The starting design was a 120-residue nanobody, modelled against strands and adjoining loops of a CpXC domain-containing protein from Thermococcus sp. 21S7.

Target: MSSSFVECKILSIKVPVKCLKCGNTFEVDAWIADEQTTEIKDMGPEVQRIIEYDGECPKCGNHLYFEIYSWEYPPGFLEEIEIDHKEGIDFT

Starting binder: QVQLQESGGGLVQPGGSLRLSCAASGSIFSKMNVGWYRQDPGKGRELVALINDEGRDAYAGSVKGRFTISRDNAKNTVYLEMSSLKPEDTAVYYCNAYKVNFAFPKLRFWGQGTQVTVSS

The predicted pose of the binder on its target:
Amino acid sequence: MSSSFVECKILSIKVPVKCLKCGNTFEVDAWIADEQTTEIKDMGPEVQRIIEYDGECPKCGNHLYFEIYSWEYPPGFLEEIEIDHKEGIDFT
Amino acid sequence: QVQLQESGGGLVQPGGSLRLSCAASGSIFSKMNVGWYRQDPGKGRELVALINDEGRDAYAGSVKGRFTISRDNAKNTVYLEMSSLKPEDTAVYYCNAYKVNFAFPKLRFWGQGTQVTVSS
Repeated sequence: MSSSFVECKILSIKVPVKCLKCGNTFEVDAWIADEQTTEIKDMGPEVQRIIEYDGECPKCGNHLYFEIYSWEYPPGFLEEIEIDHKEGIDFT
Repeated sequence: QVQLQESGGGLVQPGGSLRLSCAASGSIFSKMNVGWYRQDPGKGRELVALINDEGRDAYAGSVKGRFTISRDNAKNTVYLEMSSLKPEDTAVYYCNAYKVNFAFPKLRFWGQGTQVTVSS
């Protein structure tokens, strides 16, 4: 198959969590699914990111999922996080 | 729980200088982003300067080069050094501390404000 190579930029961040089924606490590797400039303001761009994780608790196998939105403004300052959806997990 | 108290405001002539202080309770303050906002009567609060827990700062264009934000974690205090003050800098200045992460997605605290008046 002579298809073009597509290089995917996979950005991940470590997120401390707790499994709500067994209470295990650990870090997950969440990935940045989307990143967009939402507005350009006086001190620079406001950047929105969608951060996702889908996996299992390493101790009990419970399904763990979250999707959150974050806003960075001004550059270098995380301004707000909105938890859009989560399953089986809490943040620590 | 963080409580913030601003001080150092006052009346100053154009071209003068003031140093604002934001003193905080609570050990978490040293791990928070801290900003100074200002507000004219009848208007919304305008972000003036920010500093994070590692000392990275940012400034509004209207104050860049004239204002300096700094922090002293041993005193649990953030400062705004204001120089070359202009009548348009007249406002109530508010300190805001916030820490945003997955566990604390919207943790924010505000001070009560301190008046800065630059008389022309």

All structures and outcomes here were computed predictions, untested by experiment. Numbering runs sequentially along each chain and follows no antibody scheme.

In the binder's CDR3, F102 sat in a hydrophobic patch that included target V15, I68, I81 and F91, while V100 lay along the target strand from L78 to I81. In CDR2, L50, N52, R56 and A58 gathered around target F77. The framework met target D42 and M43.

Following substitution of K to I at position 99, the complex was predicted to be about as stable as before. Neither side chain made steady contact with the target, so this CDR3 position seemed to contribute little directly. The starting design remained the parent, the best design so far and the basis for the next mutant.

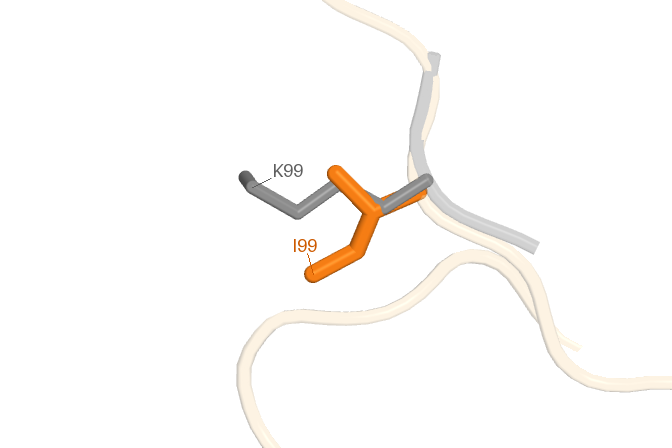
K to I at position 99, old side chain gray and new orange, with no target residue (blue in close-ups) near enough to draw. Here and below, any dashes link polar atoms that lie close in one sampled model; some don't hold up in repeat predictions, and the text doesn't count them.

In predicted binding, L to K at position 50, N to D at 52, Y to F at 98 and F to Y at 102 made the mutant inferior to the parent. Binder K50 hydrogen-bonded to the backbone of target Y73 but left P74, and binder Y102 lost target I13, I51 and F66. Bringing polar groups to these hydrophobic surfaces may have been costly.

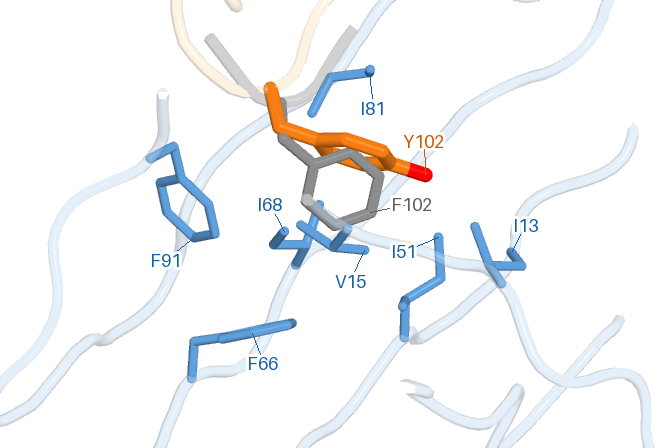
F to Y at position 102, with target I13, V15, I51, F66, I68, I81 and F91.

The next mutant carried M to L at position 32, R to I at 56, Y to W at 98 and K to R at 106. Predicted binding was essentially unchanged. The larger ring of binder W98 rested on target F77 and hydrogen-bonded to the L78 backbone, but the hydrogen bond to target P75 and salt bridge to E80 disappeared. Gains and losses may have cancelled.

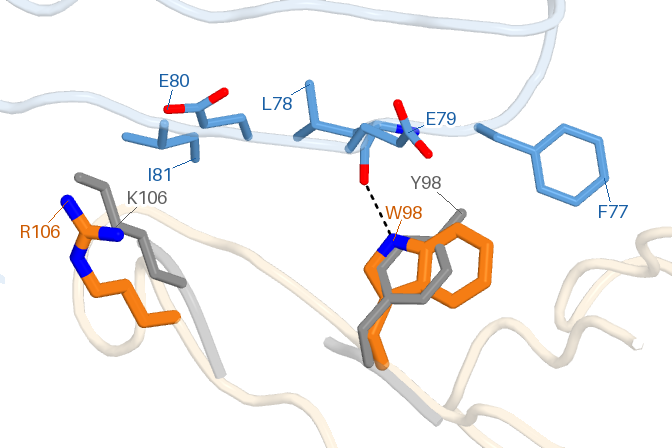
Y to W at position 98 and K to R at 106, with target F77 through I81.

Substitution of N to F at position 33 was neutral for predicted affinity. In CDR1, the new ring lay against target F77, which asparagine had only grazed. Binder R56 lost its own contact with that ring, perhaps offsetting any benefit.

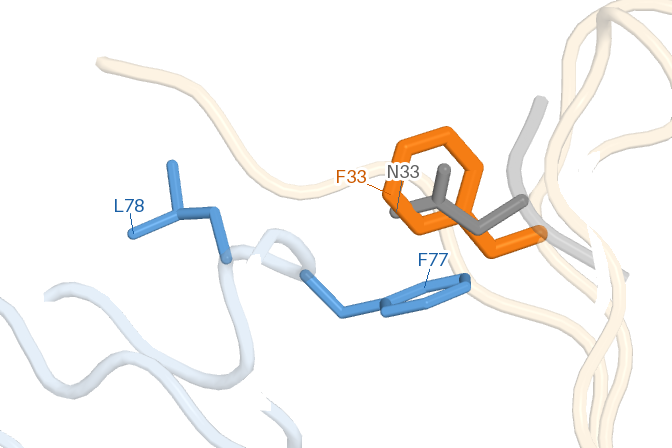
N to F at position 33, with target F77 and L78.

Modelling suggested that, with R to I at position 56, the binder retained its affinity. Arginine had hydrogen-bonded to the backbone of target P75 and leaned on G76 and F77. Isoleucine merely brushed target F77, so those interactions appeared dispensable.

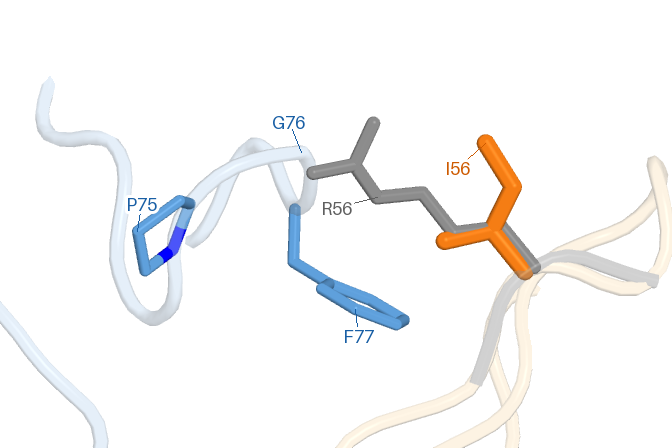
R to I at position 56, with target P75, G76 and F77.

Following R to T at position 56, V to T at 100, N to V at 101 and F to L at 102, the complex was predicted to be more stable. Binder T100, shaped like valine but bearing a hydroxyl, kept its packing and added hydrogen bonds to the backbone of target L78 and E79. The smaller binder L102 retained target I68, I81 and F91, gave up the rest of the patch and reached I83. Binder N52 gained a hydrogen bond to the target G76 backbone. The new bonds plausibly helped, though no substitution could be credited alone. This mutant became the parent.

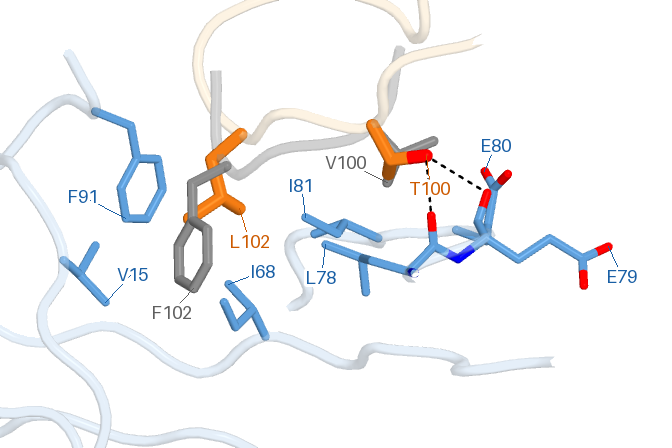
F to L at position 102 and V to T at 100, with target V15, I68, L78 through I81 and F91.

For binding the target, L to F at position 50, E to Q at 54, Y to R at 59 and T to I at 100 were expected to leave the mutant far inferior to the parent. Isoleucine removed the hydroxyl beside the target strand, and phenylalanine added bulk near target P74 and F77. The mutant could not be placed reliably, however, so no contacts explained the loss.

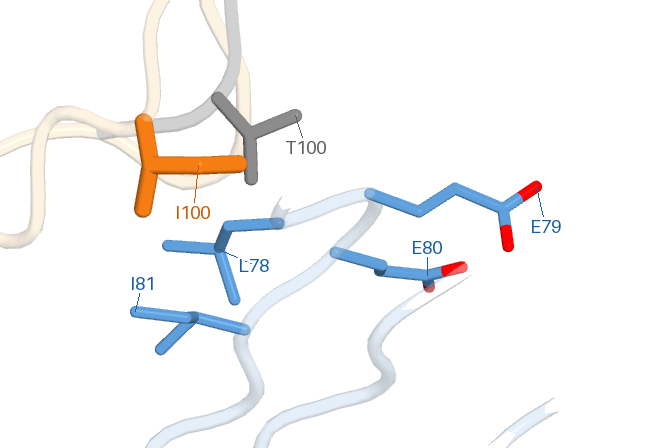
T to I at position 100, with target L78 through I81.

Another mutant combined L to Y at position 50, A to S at 58, Y to M at 98 and A to L at 103. The predicted outcome was a steep decline in binding. Binder L50 and A58 had both rested on target P74, where larger, more polar replacements might fit poorly. With no dependable model of the complex, this remained conjecture.

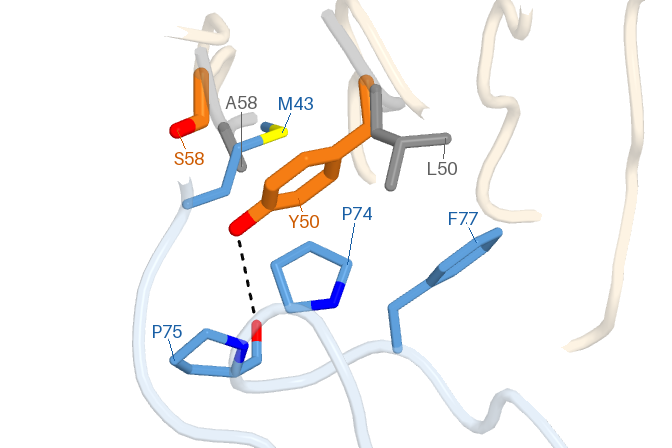
L to Y at position 50 and A to S at 58, with target M43, P74, P75 and F77.

The substitutions N to Q at position 33, L to F at 50, D to E at 57 and Y to I at 59 greatly reduced predicted affinity. Binder F50 still met target P74 and F77, Q33 gained a hydrogen bond to the target L78 backbone, and binder T100 lost its packing against target E79. These modest shifts hardly explained the drop, although every mutant with an aromatic residue at position 50 had fared badly.

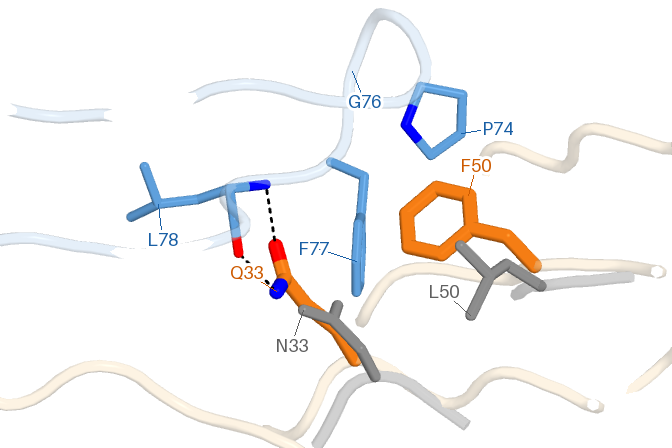
L to F at position 50 and N to Q at 33, with target P74, G76, F77 and L78.

Modelling suggested that, with N to T at position 33, E to Q at 54, L to T at 102 and K to A at 106, the binder lost much of its affinity. Binder T102 no longer reached target I68 or I83, and was probably too short and polar for the patch. Binder A106 also lacked the parent's hydrogen bond to the target E79 backbone.

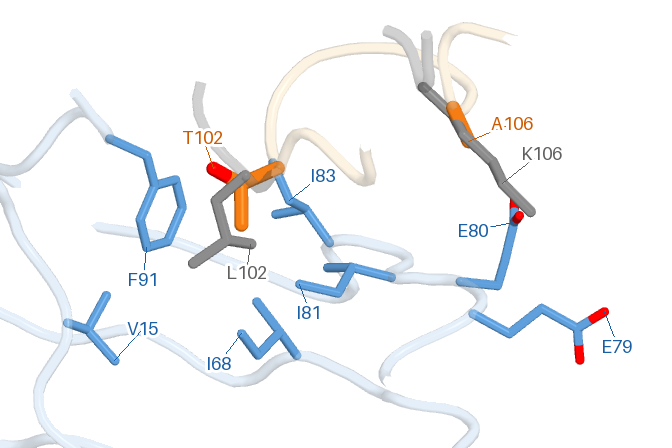
L to T at position 102 and K to A at 106, with target residues including I68, E79, I81, I83 and F91.

Following L to E at position 50, T to K at 100, L to Y at 102 and K to Q at 106, the modelled complex was far less stable. Binder K100 only skimmed target L78, forfeiting threonine's hydrogen bonds and packing, while the charged binder E50 lost target P74. Binder Y102 found a hydrogen bond to target S70, which apparently could not compensate.

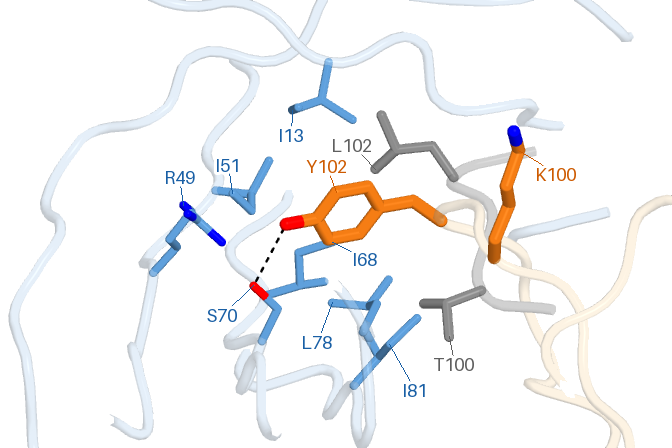
L to Y at position 102 and T to K at 100, with the old binder laid onto the new pose near target I68, S70, L78 and I81.

In predicted binding, Y to W at position 98, T to V at 100, A to T at 103 and K to R at 106 left the mutant on par with the parent. Binder V100 kept the packing but lost threonine's hydrogen bonds. Binder W98, R106 and R108 bonded to the backbone of target L78, I81 and E79, respectively, perhaps securing the same strand by other means. The parent was retained.

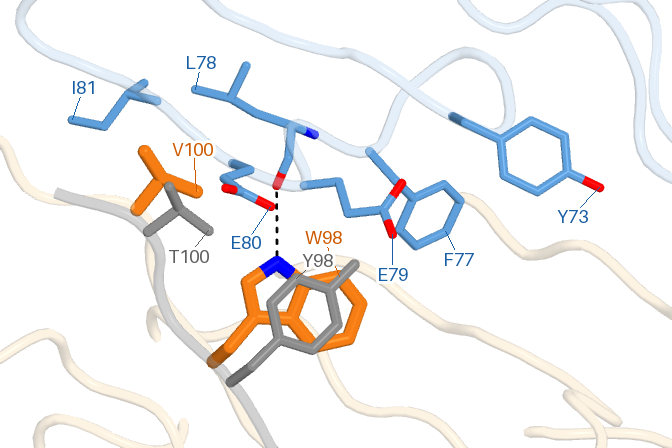
T to V at position 100 and Y to W at 98, with target Y73 and F77 through I81.

A single substitution was then made, V to T at position 101. The predicted outcome was an improvement in binding. Both residues only grazed target I81, so direct contact did not explain it. Nearby, binder L102 exchanged target I83 for V15, and binder R108 regained its hydrogen bond to the target E79 backbone, suggesting that CDR3 had settled differently. This mutant became the parent.

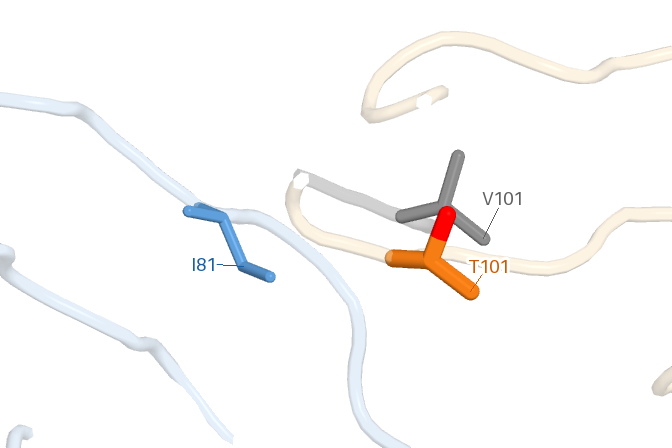
V to T at position 101, with target I81.

Substitution of A to T at position 103 reduced predicted affinity. Either residue touched target T92, but binder L102 now lost target V15. The branched side chain may have nudged its neighbour within the hydrophobic patch.

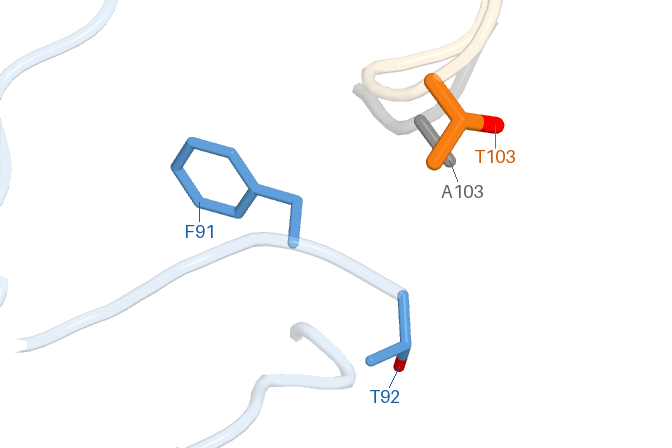
A to T at position 103, with target F91 and T92.

Modelling suggested that, with D to P at position 57, T to I at 100, L to F at 102 and R to Y at 108, the binder lost affinity sharply. Binder F102 kept leucine's contacts and added target I13, but positions 100 and 108 both lost their hydrogen bonds to the target backbone. Extra packing seemingly could not replace them, though proline might also have strained CDR2.

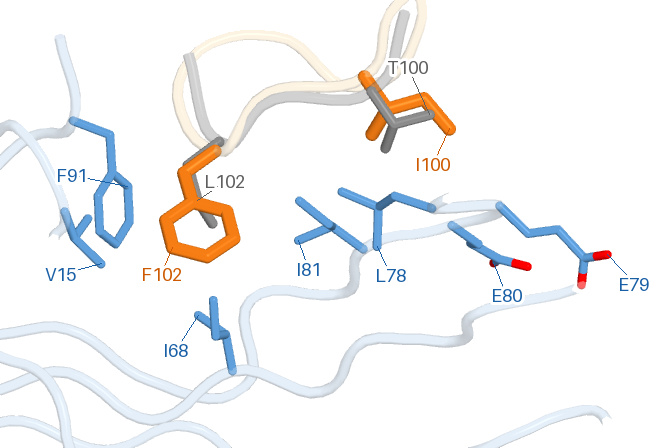
L to F at position 102 and T to I at 100, with target V15, I68, L78 through I81 and F91.

Following N to I at position 33, the complex was predicted to be less stable. Isoleucine lay against target F77, as asparagine did in this parent, but binder N52 lost its hydrogen bond to the target G76 backbone. The cost may therefore have been indirect.

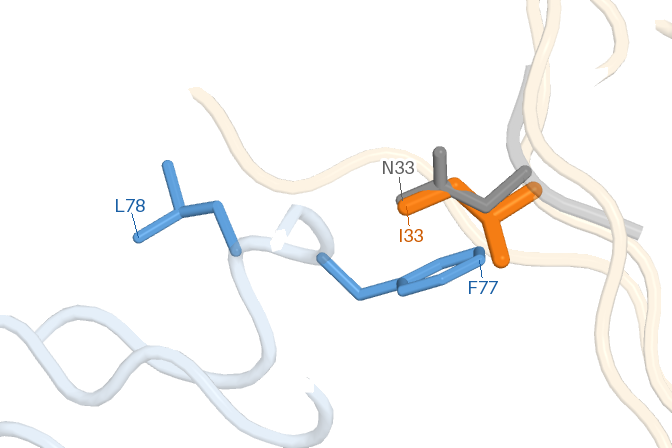
N to I at position 33, with target F77 and L78.

In terms of binding, K to R at position 106 was expected to leave the mutant level with the parent. Lysine had no lasting target contact in this parent, and arginine kept the positive charge while only brushing target E80.

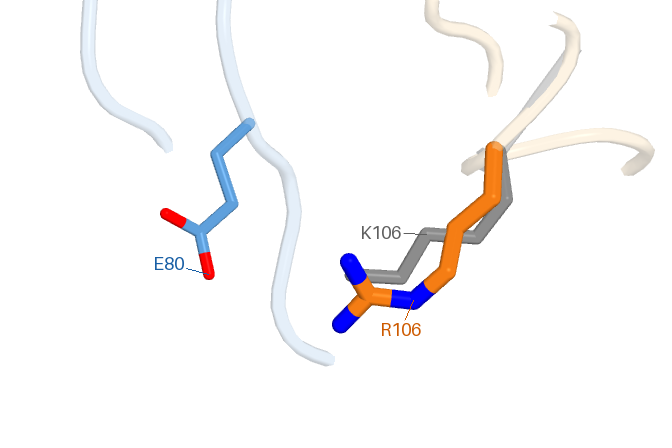
K to R at position 106, with target E80.

A further mutant carried T to R at position 56, T to V at 100, P to L at 105 and K to R at 106. The predicted outcome was a decline in binding. Binder R56 met target G76 and F77, and binder L105 reached target I83. However, positions 100 and 108 lost their hydrogen bonds to the target strand without replacement, which probably outweighed the added packing.

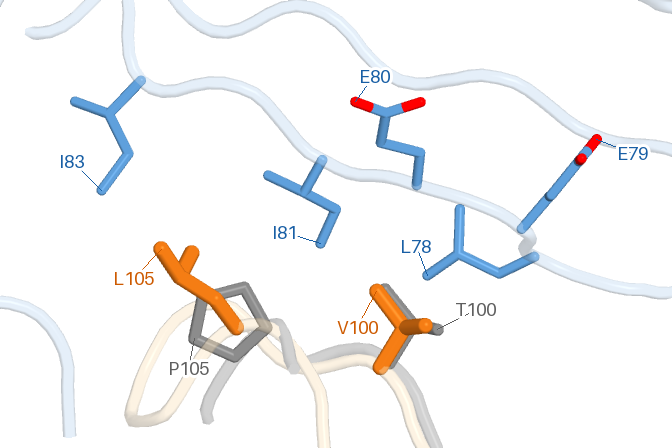
T to V at position 100 and P to L at 105, with target L78 through I81 and I83.

The best design overall thus carried R to T at position 56, V to T at 100, N to T at 101 and F to L at 102. It was predicted to bind better than the starting design, and its interface was modelled with moderate confidence.

Final binder: QVQLQESGGGLVQPGGSLRLSCAASGSIFSKMNVGWYRQDPGKGRELVALINDEGTDAYAGSVKGRFTISRDNAKNTVYLEMSSLKPEDTAVYYCNAYKTTLAFPKLRFWGQGTQVTVSS

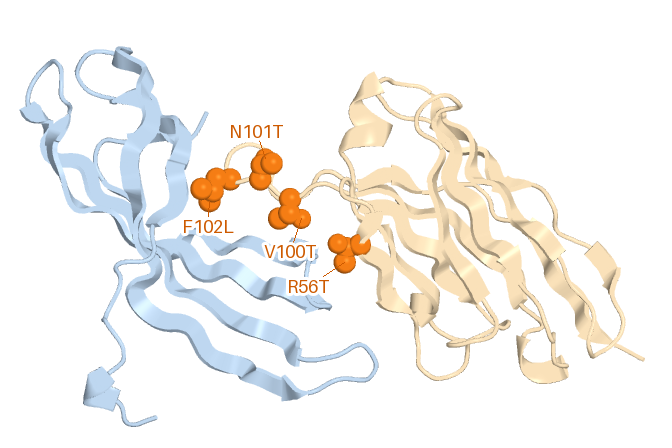
The final complex, with the target pale blue, the binder pale orange and side chains that differ from the start as orange spheres.

Taken together, the predictions favored a binder that both packed against the target strand from L78 to I81 and hydrogen-bonded to its backbone. Binder T100 and R108 supplied those bonds, and replacing the threonine was tolerated only when other residues bonded to the strand. The target patch of V15, I68, I81 and F91 appeared to suit a hydrophobic residue such as leucine at binder position 102, flanked by threonine at 101 and a small alanine at 103. Around target P74 through F77, the favored arrangement kept binder L50, N52, A58 and N33, while framework L47 and G61 met target M43 and D42.

The predictions argued against aromatic or charged residues at binder position 50, polar residues at 102, and isoleucine or lysine at 100, although each of these warnings came from mutants with several substitutions.